User: The target is a transcription regulator from Haloarculaceae: MSADVNFDDVSIVKSSKYREAVVRELAEGPATPSEIAEAVHEEIAHISRALNEMREDDLVELLVSEDRKKGRIYGLTDGGEKVQSYLSDR

The starting nanobody, numbered sequentially along its chain: QWQLVESGGGLVQAGGSLRLSCTASGFVDSIRFTGWYRQTAGNEREWVAFISGARRITYADSVKGRFTISRDNAKNTVYLQMNSLKPEDTAVYYCATKLYGGSSELSWGQGTPVTVSS

The predicted pose of the binder on its target:
Amino acid sequence: MSADVNFDDVSIVKSSKYREAVVRELAEGPATPSEIAEAVHEEIAHISRALNEMREDDLVELLVSEDRKKGRIYGLTDGGEKVQSYLSDR
Amino acid sequence: QWQLVESGGGLVQAGGSLRLSCTASGFVDSIRFTGWYRQTAGNEREWVAFISGARRITYADSVKGRFTISRDNAKNTVYLQMNSLKPEDTAVYYCATKLYGGSSELSWGQGTPVTVSS
């Protein structure tokens, strides 16, 4: 299916292996930064930075209040899902 | 006319068990994930557990080993089995669902109260 993906968003994700890993992992469903870092075998600091960058670009979203400092869980936005679909098509 | 209906809440003694249900009533095309949240007075809602269409299951640390989330696709129902309940589990429990290609907002049920007495 042809999706109206934002190619600037595709470039943002493809420019970092951490952002690619985040997109791929969140395609499986909501996850915490620790769960993502463990699943992709990367340091949590890199995963957390990628999550923050992608949230600023509206590619991921917090599924809890922004006021929470612990127990944060993230999911893909519709924009993030479109990027994931585009990239998964090879 | 699509909505989520929670049920199964009530009063239970510490150490007891409850099973919550979240049923999607009406036509629902594509569910990306369903989650359980809970809320105590004066606090923001906190997540408890999520289950996705790809069968990713995630639990909050405070409930791991005690709660189990599951889904029955034939009944469009997600369950939260709550065992070894503690007074601090007292809250209103809400289910929330996000659809593929839908709004960025979660769809919420009305909530079902759970009280765990010591």
């Amino acid at each position: 299916m042809s999706a109206d993906v934002n190619f600037d968003d595709v470039s943002i994700v493809k420019s970092s292996k951490y952002r690619e890993a985040v997109v791929r992992e969140l395609a499986e469903g909501p996850a915490t930064p620790s769960e993502i870092a463990e699943a992709v075998h990367e340091e949590i600091a890199h995963i957390s930075r990628a999550l923050n960058e992608m949230r600023e670009d509206d590619l991921v979203e917090l599924l809890v209040s922004e006021d929470r400092k612990k127990g944060r869980i993230y999911g893909l936005t519709d924009g993030g899902e479109k990027v994931q679909s585009y990239l998964s098509d090879r | 006319q699509w909505q989520l209906v929670e049920s199964g809440g009530g009063l239970v003694q510490a150490g007891g068990s409850l099973r919550l249900s979240c049923t999607a009533s009406g036509f629902v095309d594509s569910i990306r994930f369903t989650g359980w949240y809970r809320q105590t007075a004066g606090n923001e809602r906190e997540w408890v557990a999520f289950i996705s269409g790809a069968r990713r299951i995630t639990y909050a640390d405070s409930v791991k080993g005690r709660f189990t989330i599951s889904r029955d696709n034939a009944k469009n129902t997600v369950y939260l089995q709550m065992n070894s309940l503690k007074p601090e589990d007292t809250a209103v429990y809400y289910c929330a669902t996000k659809l593929y290609g839908g709004s960025s907002e979660l769809s919420w049920g009305q909530g079902t109260p759970v009280t765990v007495s010591s």

Model: All structures and binding outcomes here are predictions, with no experimental measurements behind them.

User: Is A54K/R56K something I'd regret ordering, binding-wise?

Model: No, it improves predicted binding and becomes the current lead. In the binder's CDR2, Lys54 rests against target Glu28 as alanine did. Lys56 gives up arginine's salt bridge and backbone hydrogen bond with target Glu25, stays against Glu28 and Gly29, and bonds to the Pro30 backbone. Extra positive charge may suit this acidic patch, but neither change can be credited alone.

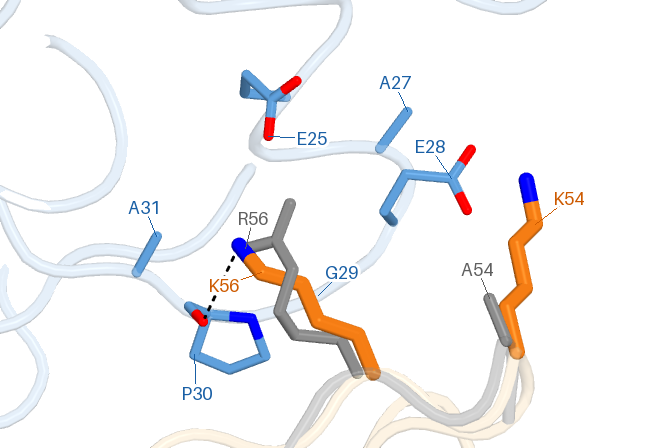
A54K/R56K near target Glu25, Glu28 and Pro30, with old side chains gray, new ones orange and target residues blue. Throughout, dashed lines are the polar contacts of just the one model drawn; the text goes by what most predictions agree on, which may be fewer bonds.

User: Does the G53D variant bind less well than the current lead?

Model: No, it is predicted to bind better, and the change is kept. Neither glycine nor aspartate makes a lasting target contact at this CDR2 position, so the contacts don't explain the gain. Replacing a flexible glycine might steady the loop.

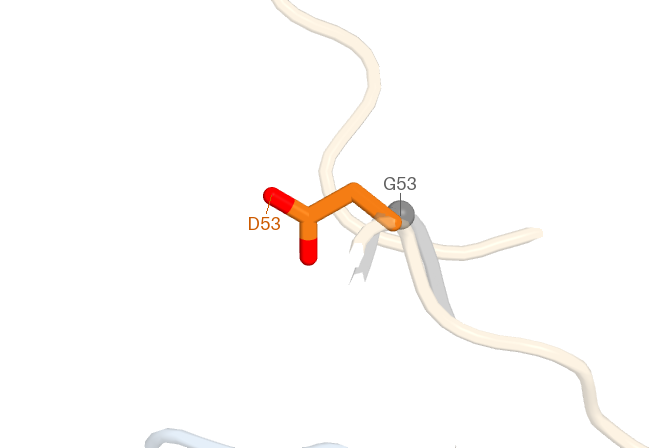
G53D, with no target residue near enough to draw.

User: Does G102P reduce the binder's affinity?

Model: No, predicted affinity increases, so Pro102 joins the current lead. This CDR3 position only grazes target Asp78 before and after, but binder Lys98 gains a hydrogen bond to the target's Leu76 backbone. Proline may stiffen the loop in a shape that positions that lysine.

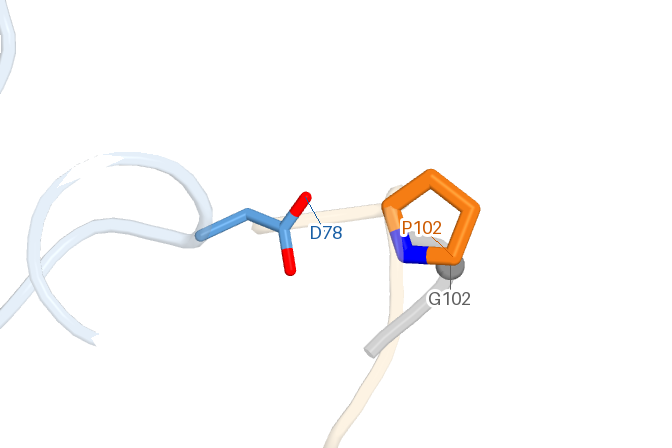
G102P beside target Asp78.

User: Is the S52D variant going to bind worse?

Model: Yes, far worse in the predictions, and it is dropped. Ser52 in CDR2 hydrogen-bonds to the backbone of target Glu28, whereas the aspartate variant has no reliable placement on the target. A larger, negative side chain plausibly fits poorly so close to a glutamate.

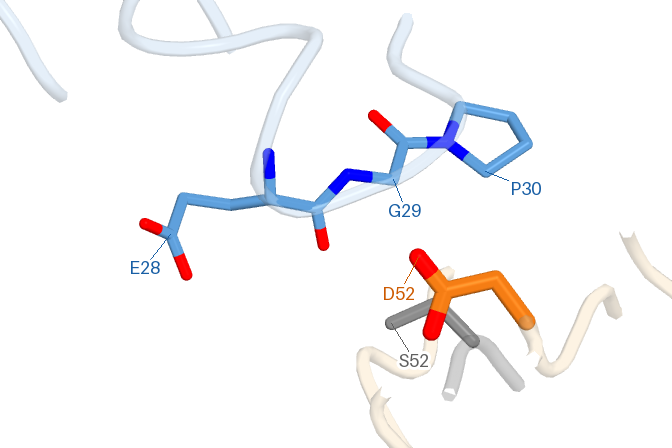
S52D near target Glu28, Gly29 and Pro30.

User: Does F50W make this a better binder?

Model: No, a far worse one is predicted, so Phe50 stays. Either ring in CDR2 lies against target Pro30, Leu63 and Ile73. With tryptophan, binder Lys56 and Lys98 lose their hydrogen bonds to the target backbone, while Lys54 gains one to target Ala27. The bulkier ring may shift the binder's seating.

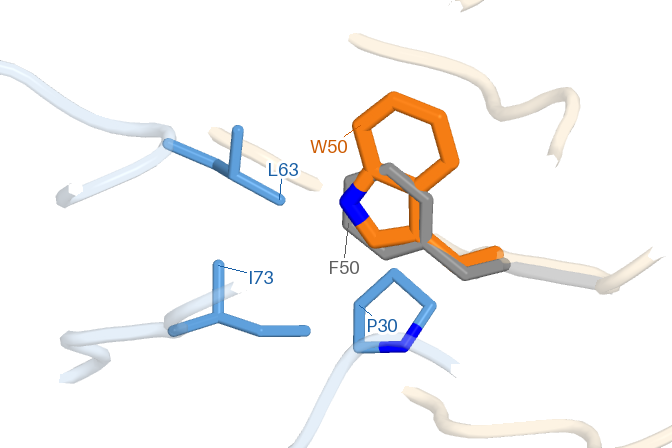
F50W against target Pro30, Leu63 and Ile73.

User: Would I regret ordering R32Y/G101S?

Model: Probably; predicted binding gets much worse, and the pair is dropped. In CDR1, Arg32's salt bridge with target Glu81 gives way to a tyrosine that bonds to the Leu26 and Leu76 backbones and lies against Gly29, Pro30, Gly75 and Leu76. Binder Lys56 and Lys98 lose their backbone bonds, though Lys56 pairs with target Glu25. In CDR3, Ser101 just brushes target Asp78, as glycine did. The lost Glu81 pairing may matter, but this step doesn't isolate it.

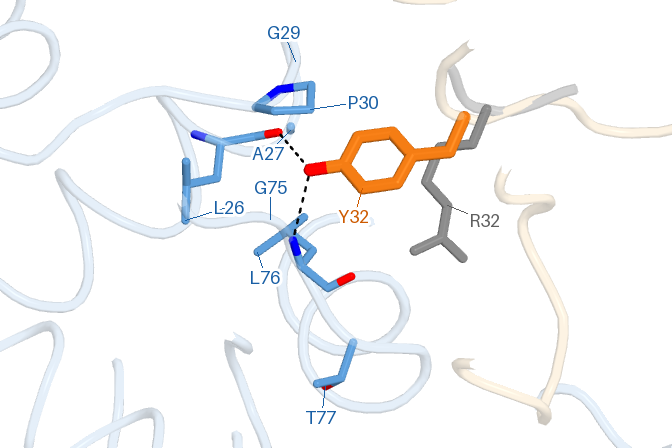
R32Y among target Leu26, Gly29, Pro30 and Leu76.

User: Does the Y100F variant bind less well than the current lead?

Model: No, it is expected to bind about as well, and the current lead keeps Tyr100. Both rings in CDR3 only skim target Glu81, suggesting that the hydroxyl contributes little.

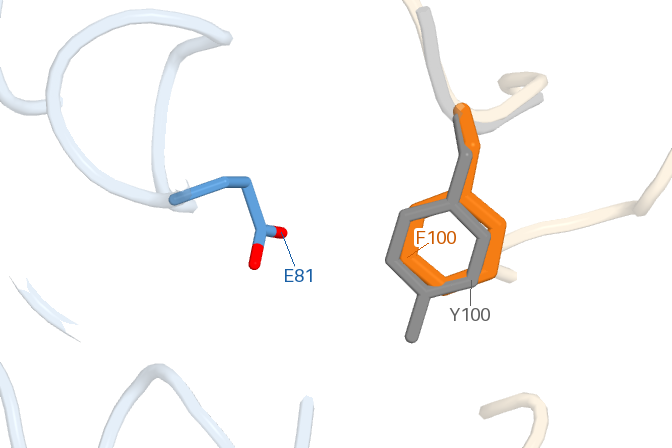
Y100F beside target Glu81.

User: Does S52E reduce affinity for the target?

Model: Yes, computed affinity falls sharply, so serine stays. Binder Ser52 bonds to the target's Glu28 backbone, but the glutamate variant cannot be placed with confidence. As with aspartate, crowding and charge repulsion are both plausible causes.

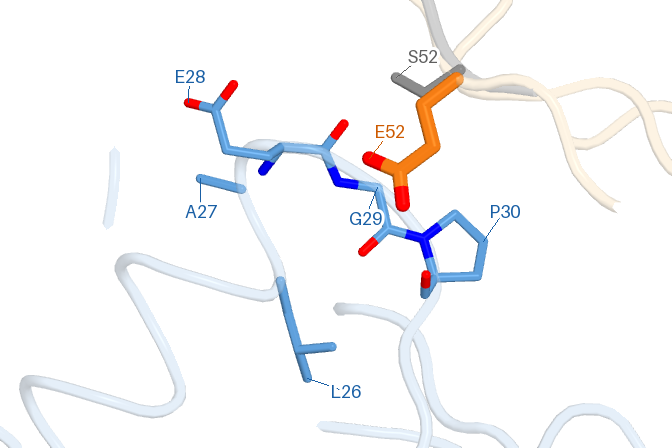
S52E laid onto the earlier design's pose, near target Ala27, Glu28 and Gly29.

User: Is the S104T variant going to bind worse?

Model: No, about equally by prediction, and the change isn't carried forward. Either residue in CDR3 makes only glancing contact with target Glu61, so the added methyl group appears to have little to engage.

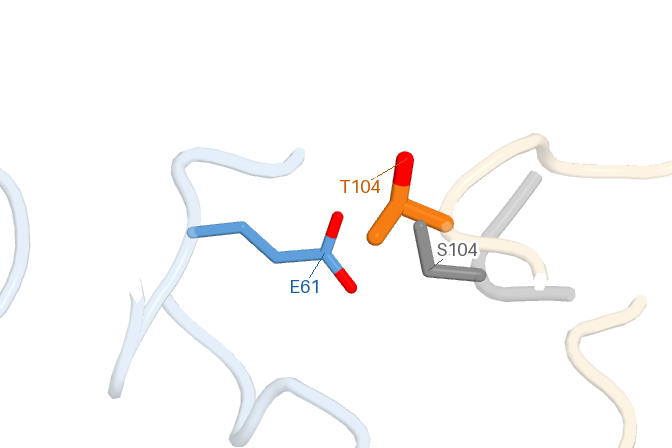
S104T beside target Glu61.

User: Does R32Y/F33Y make a better binder?

Model: No, it is modelled as far worse, and neither CDR1 change is kept. Tyr32 again trades the salt bridge with target Glu81 for bonds to the Leu26 and Leu76 backbones. Binder Tyr33 covers target Pro30 and Leu63 as phenylalanine did, while binder Lys56 swaps its Pro30 bond for a Glu25 salt bridge. Losing arginine's charge or bringing a hydroxyl to a nonpolar patch could each be costly.

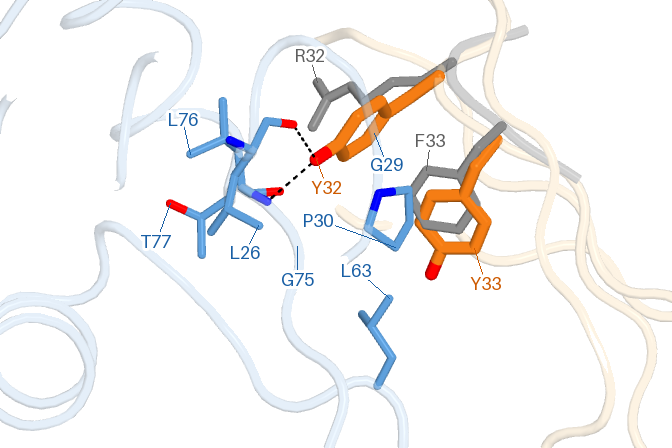
R32Y/F33Y near target Leu26, Pro30, Leu63 and Leu76.

User: Is F33H/T58N an order I'd regret?

Model: Probably; predicted binding is much worse, so both are discarded. In the current lead, Phe33 covers target Pro30 and Leu63, and Thr58 in CDR2 bonds to the Pro30 backbone and touches target Glu35. The variant has no dependable bound arrangement. Both replacements are more polar and may weaken the packing around Pro30, but their effects can't be separated.

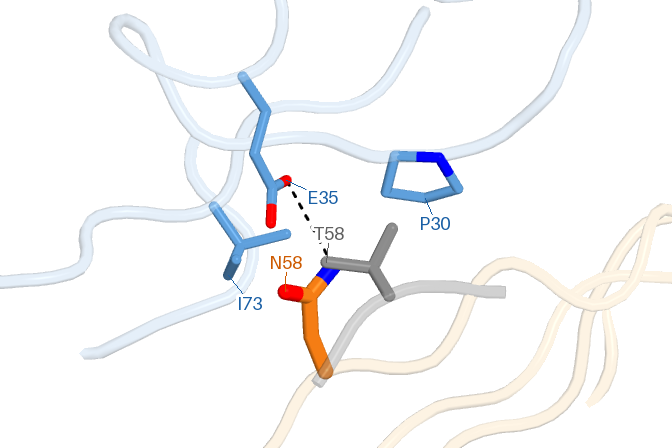
T58N near target Pro30, Glu35 and Ile73.

User: Does the K98N variant bind less well than the current lead?

Model: Yes, less well in the predictions, so lysine stays. Lys98 in CDR3 forms a salt bridge with target Glu61 and a hydrogen bond to the Leu76 backbone. Asparagine hardly reaches Glu61, and is probably too short, as well as uncharged, to replace either interaction.

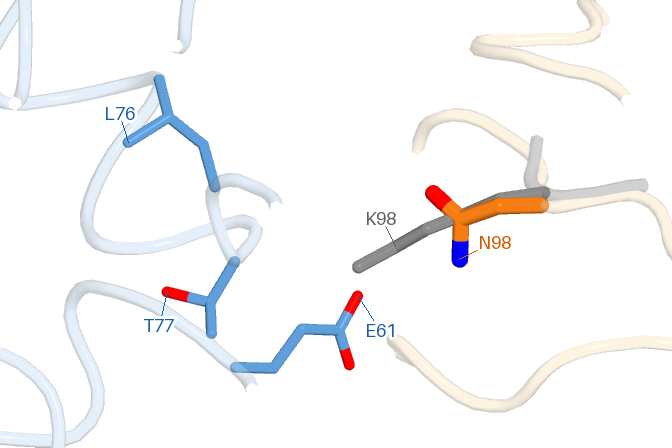
K98N near target Glu61, Leu76 and Thr77.

User: Does T58W lower the binder's affinity?

Model: Yes, expected affinity drops steeply, and the change is rejected. Binder Thr58 fits against target Glu35 and bonds to the Pro30 backbone, while tryptophan yields no convincing complex. The site may lack room for a large ring.

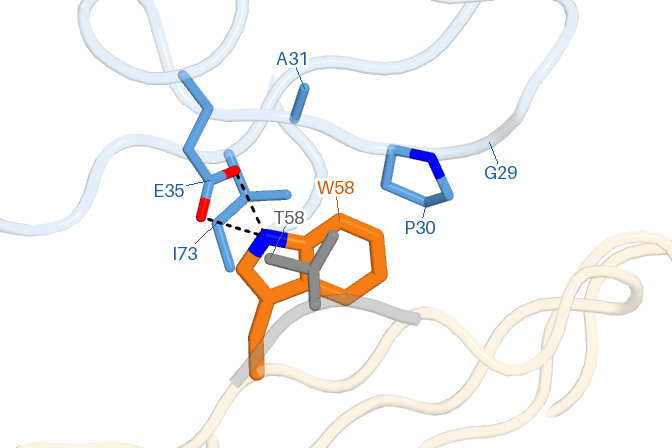
T58W near target Pro30, Ala31, Glu35 and Ile73.

User: Will the S52L variant bind worse?

Model: Yes, it is predicted to be far worse and is set aside. Leucine has no hydroxyl to reproduce serine's bond to the target's Glu28 backbone, and the variant's placement is uncertain. Since a neutral replacement fares as poorly as the acidic ones, the likelier common requirement is a small hydrogen-bond donor.

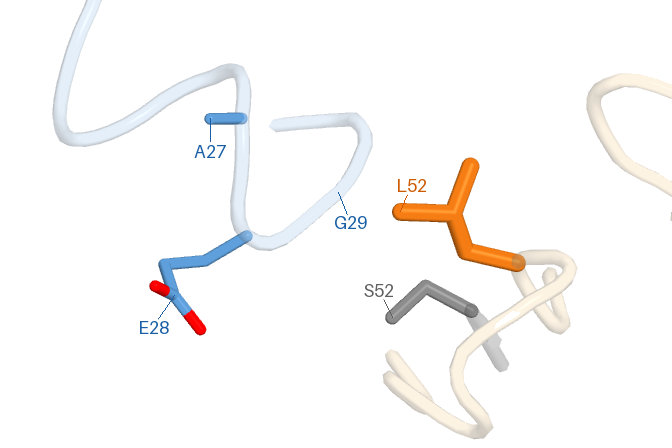
S52L near target Ala27, Glu28 and Gly29.

User: Does R32Y/K56R improve this binder?

Model: No, predicted binding is worse, and the current lead stands. Binder Arg56 regains its salt bridge and backbone bond with target Glu25, in place of lysine's Pro30 bond. Binder Tyr32 bonds to the target's Leu26 and Leu76 backbones but loses Glu81, and binder Lys98 loses its Leu76 bond. Every step containing Tyr32 so far does worse, which casts suspicion on it, although it never appears alone.

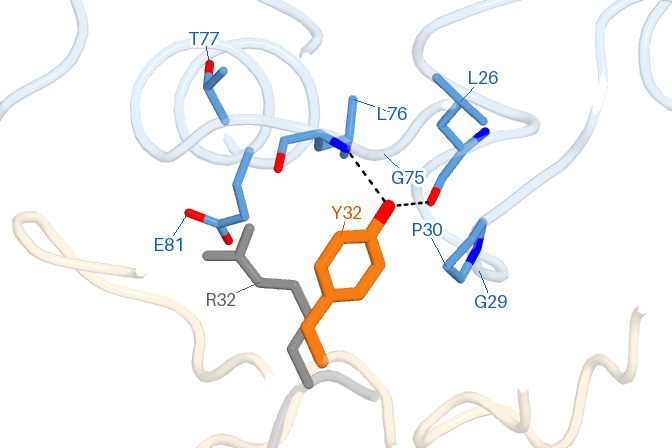
R32Y near target Leu26, Leu76 and Glu81.

User: Would I regret ordering K56Y?

Model: Probably; modelled binding gets far worse, so Lys56 remains. Lysine lies along target Glu28 and Gly29 and bonds to the Pro30 backbone, whereas the tyrosine variant finds no trustworthy fit. This acidic stretch may prefer a flexible, positive side chain to a rigid, neutral ring.

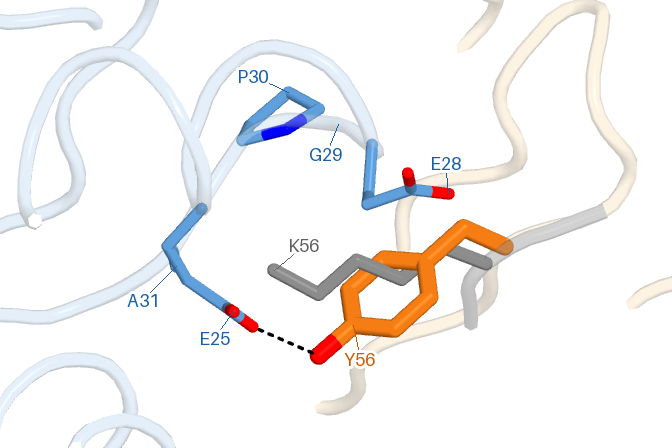
K56Y near target Glu25, Glu28, Gly29 and Pro30.

User: Does the F50I variant bind less well than the current lead?

Model: No, about as well by prediction, though Phe50 is retained. Isoleucine keeps contact with target Pro30 but loses Leu63 and Ile73. Binder Lys56 and Thr58 lose their Pro30 bonds, Thr58 leaves target Glu35, and Lys56 gains a salt bridge with target Glu25. The contacts don't readily explain why these losses are tolerated.

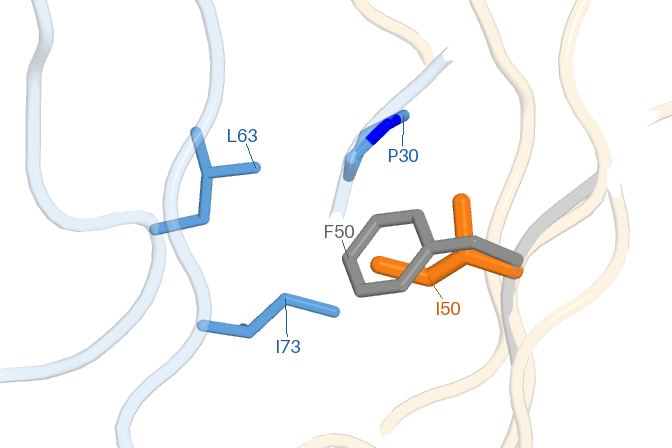
F50I near target Pro30, Leu63 and Ile73.

User: Does K98T/G101T reduce affinity?

Model: Yes, predicted affinity decreases greatly, and the pair is dropped. Binder Thr98 loses lysine's links to target Glu61 and Leu76, while Thr101, like glycine, only brushes target Asp78. Binder Arg32 gains a salt bridge with Asp78 and Lys54 a bond to the target's Ala27 backbone, but binder Lys56 loses its Pro30 bond and Thr58 its Glu35 contact. Given K98N, losing lysine probably contributes, though Thr101 may add to the cost.

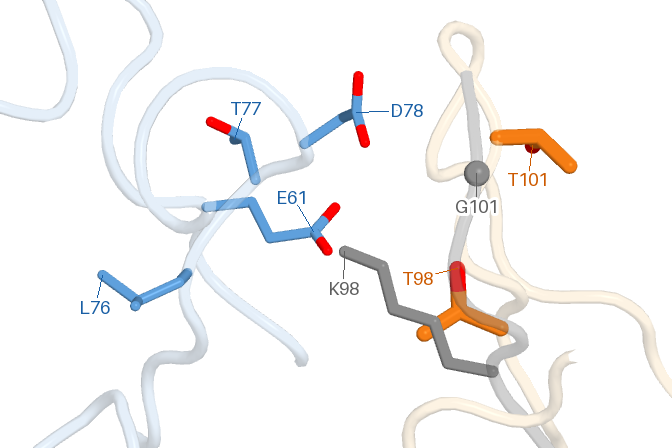
K98T/G101T near target Glu61, Leu76 and Asp78.

User: Which design comes out best overall?

Model: The one carrying G53D/A54K/R56K/G102P, which has a confidently modelled interface and is predicted to bind far better than the start: QWQLVESGGGLVQAGGSLRLSCTASGFVDSIRFTGWYRQTAGNEREWVAFISDKRKITYADSVKGRFTISRDNAKNTVYLQMNSLKPEDTAVYYCATKLYGPSSELSWGQGTPVTVSS

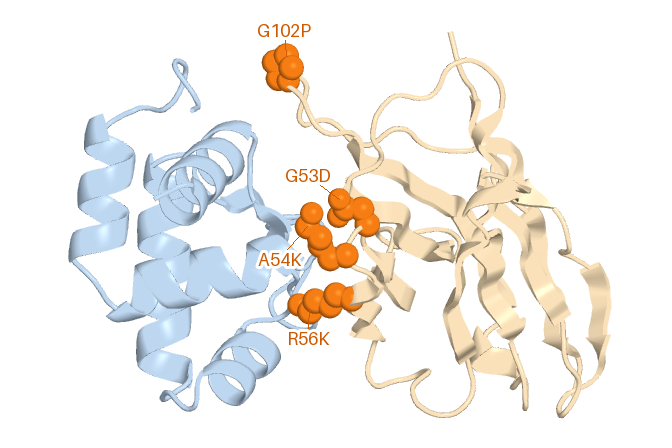
The whole final complex, with the target pale blue, the binder pale orange and side chains that differ from the start as orange spheres.

User: What does this target want from a binder?

Model: The predictions favor a nonpolar center bordered by positive side chains. Binder Phe33 and Phe50 cover target Pro30 and Leu63, with Phe50 also reaching Ile73. Around them, binder Lys98 pairs with target Glu61 and Arg32 with target Glu81, while Lys54 and Lys56 lie against target Glu28. The framework contributes too, though no step varies it: Trp47 sits against target Thr32, Val64 and Ile73, Tyr37 bonds to the target's Leu63 backbone, and Glu46 pairs with target Arg68.

They also favor small hydroxyl side chains at binder positions 52 and 58, close to the target backbone, and Asp53 and Pro102 in place of loop glycines. Ile50 and conservative changes at 100 and 104 are tolerated. They disfavor larger or acidic residues at 52, tryptophan at 50 or 58, tyrosine at 56 and short, neutral residues at 98. Tyrosine at 32 and more polar rings at 33 also look unfavorable, though that evidence comes only from paired changes.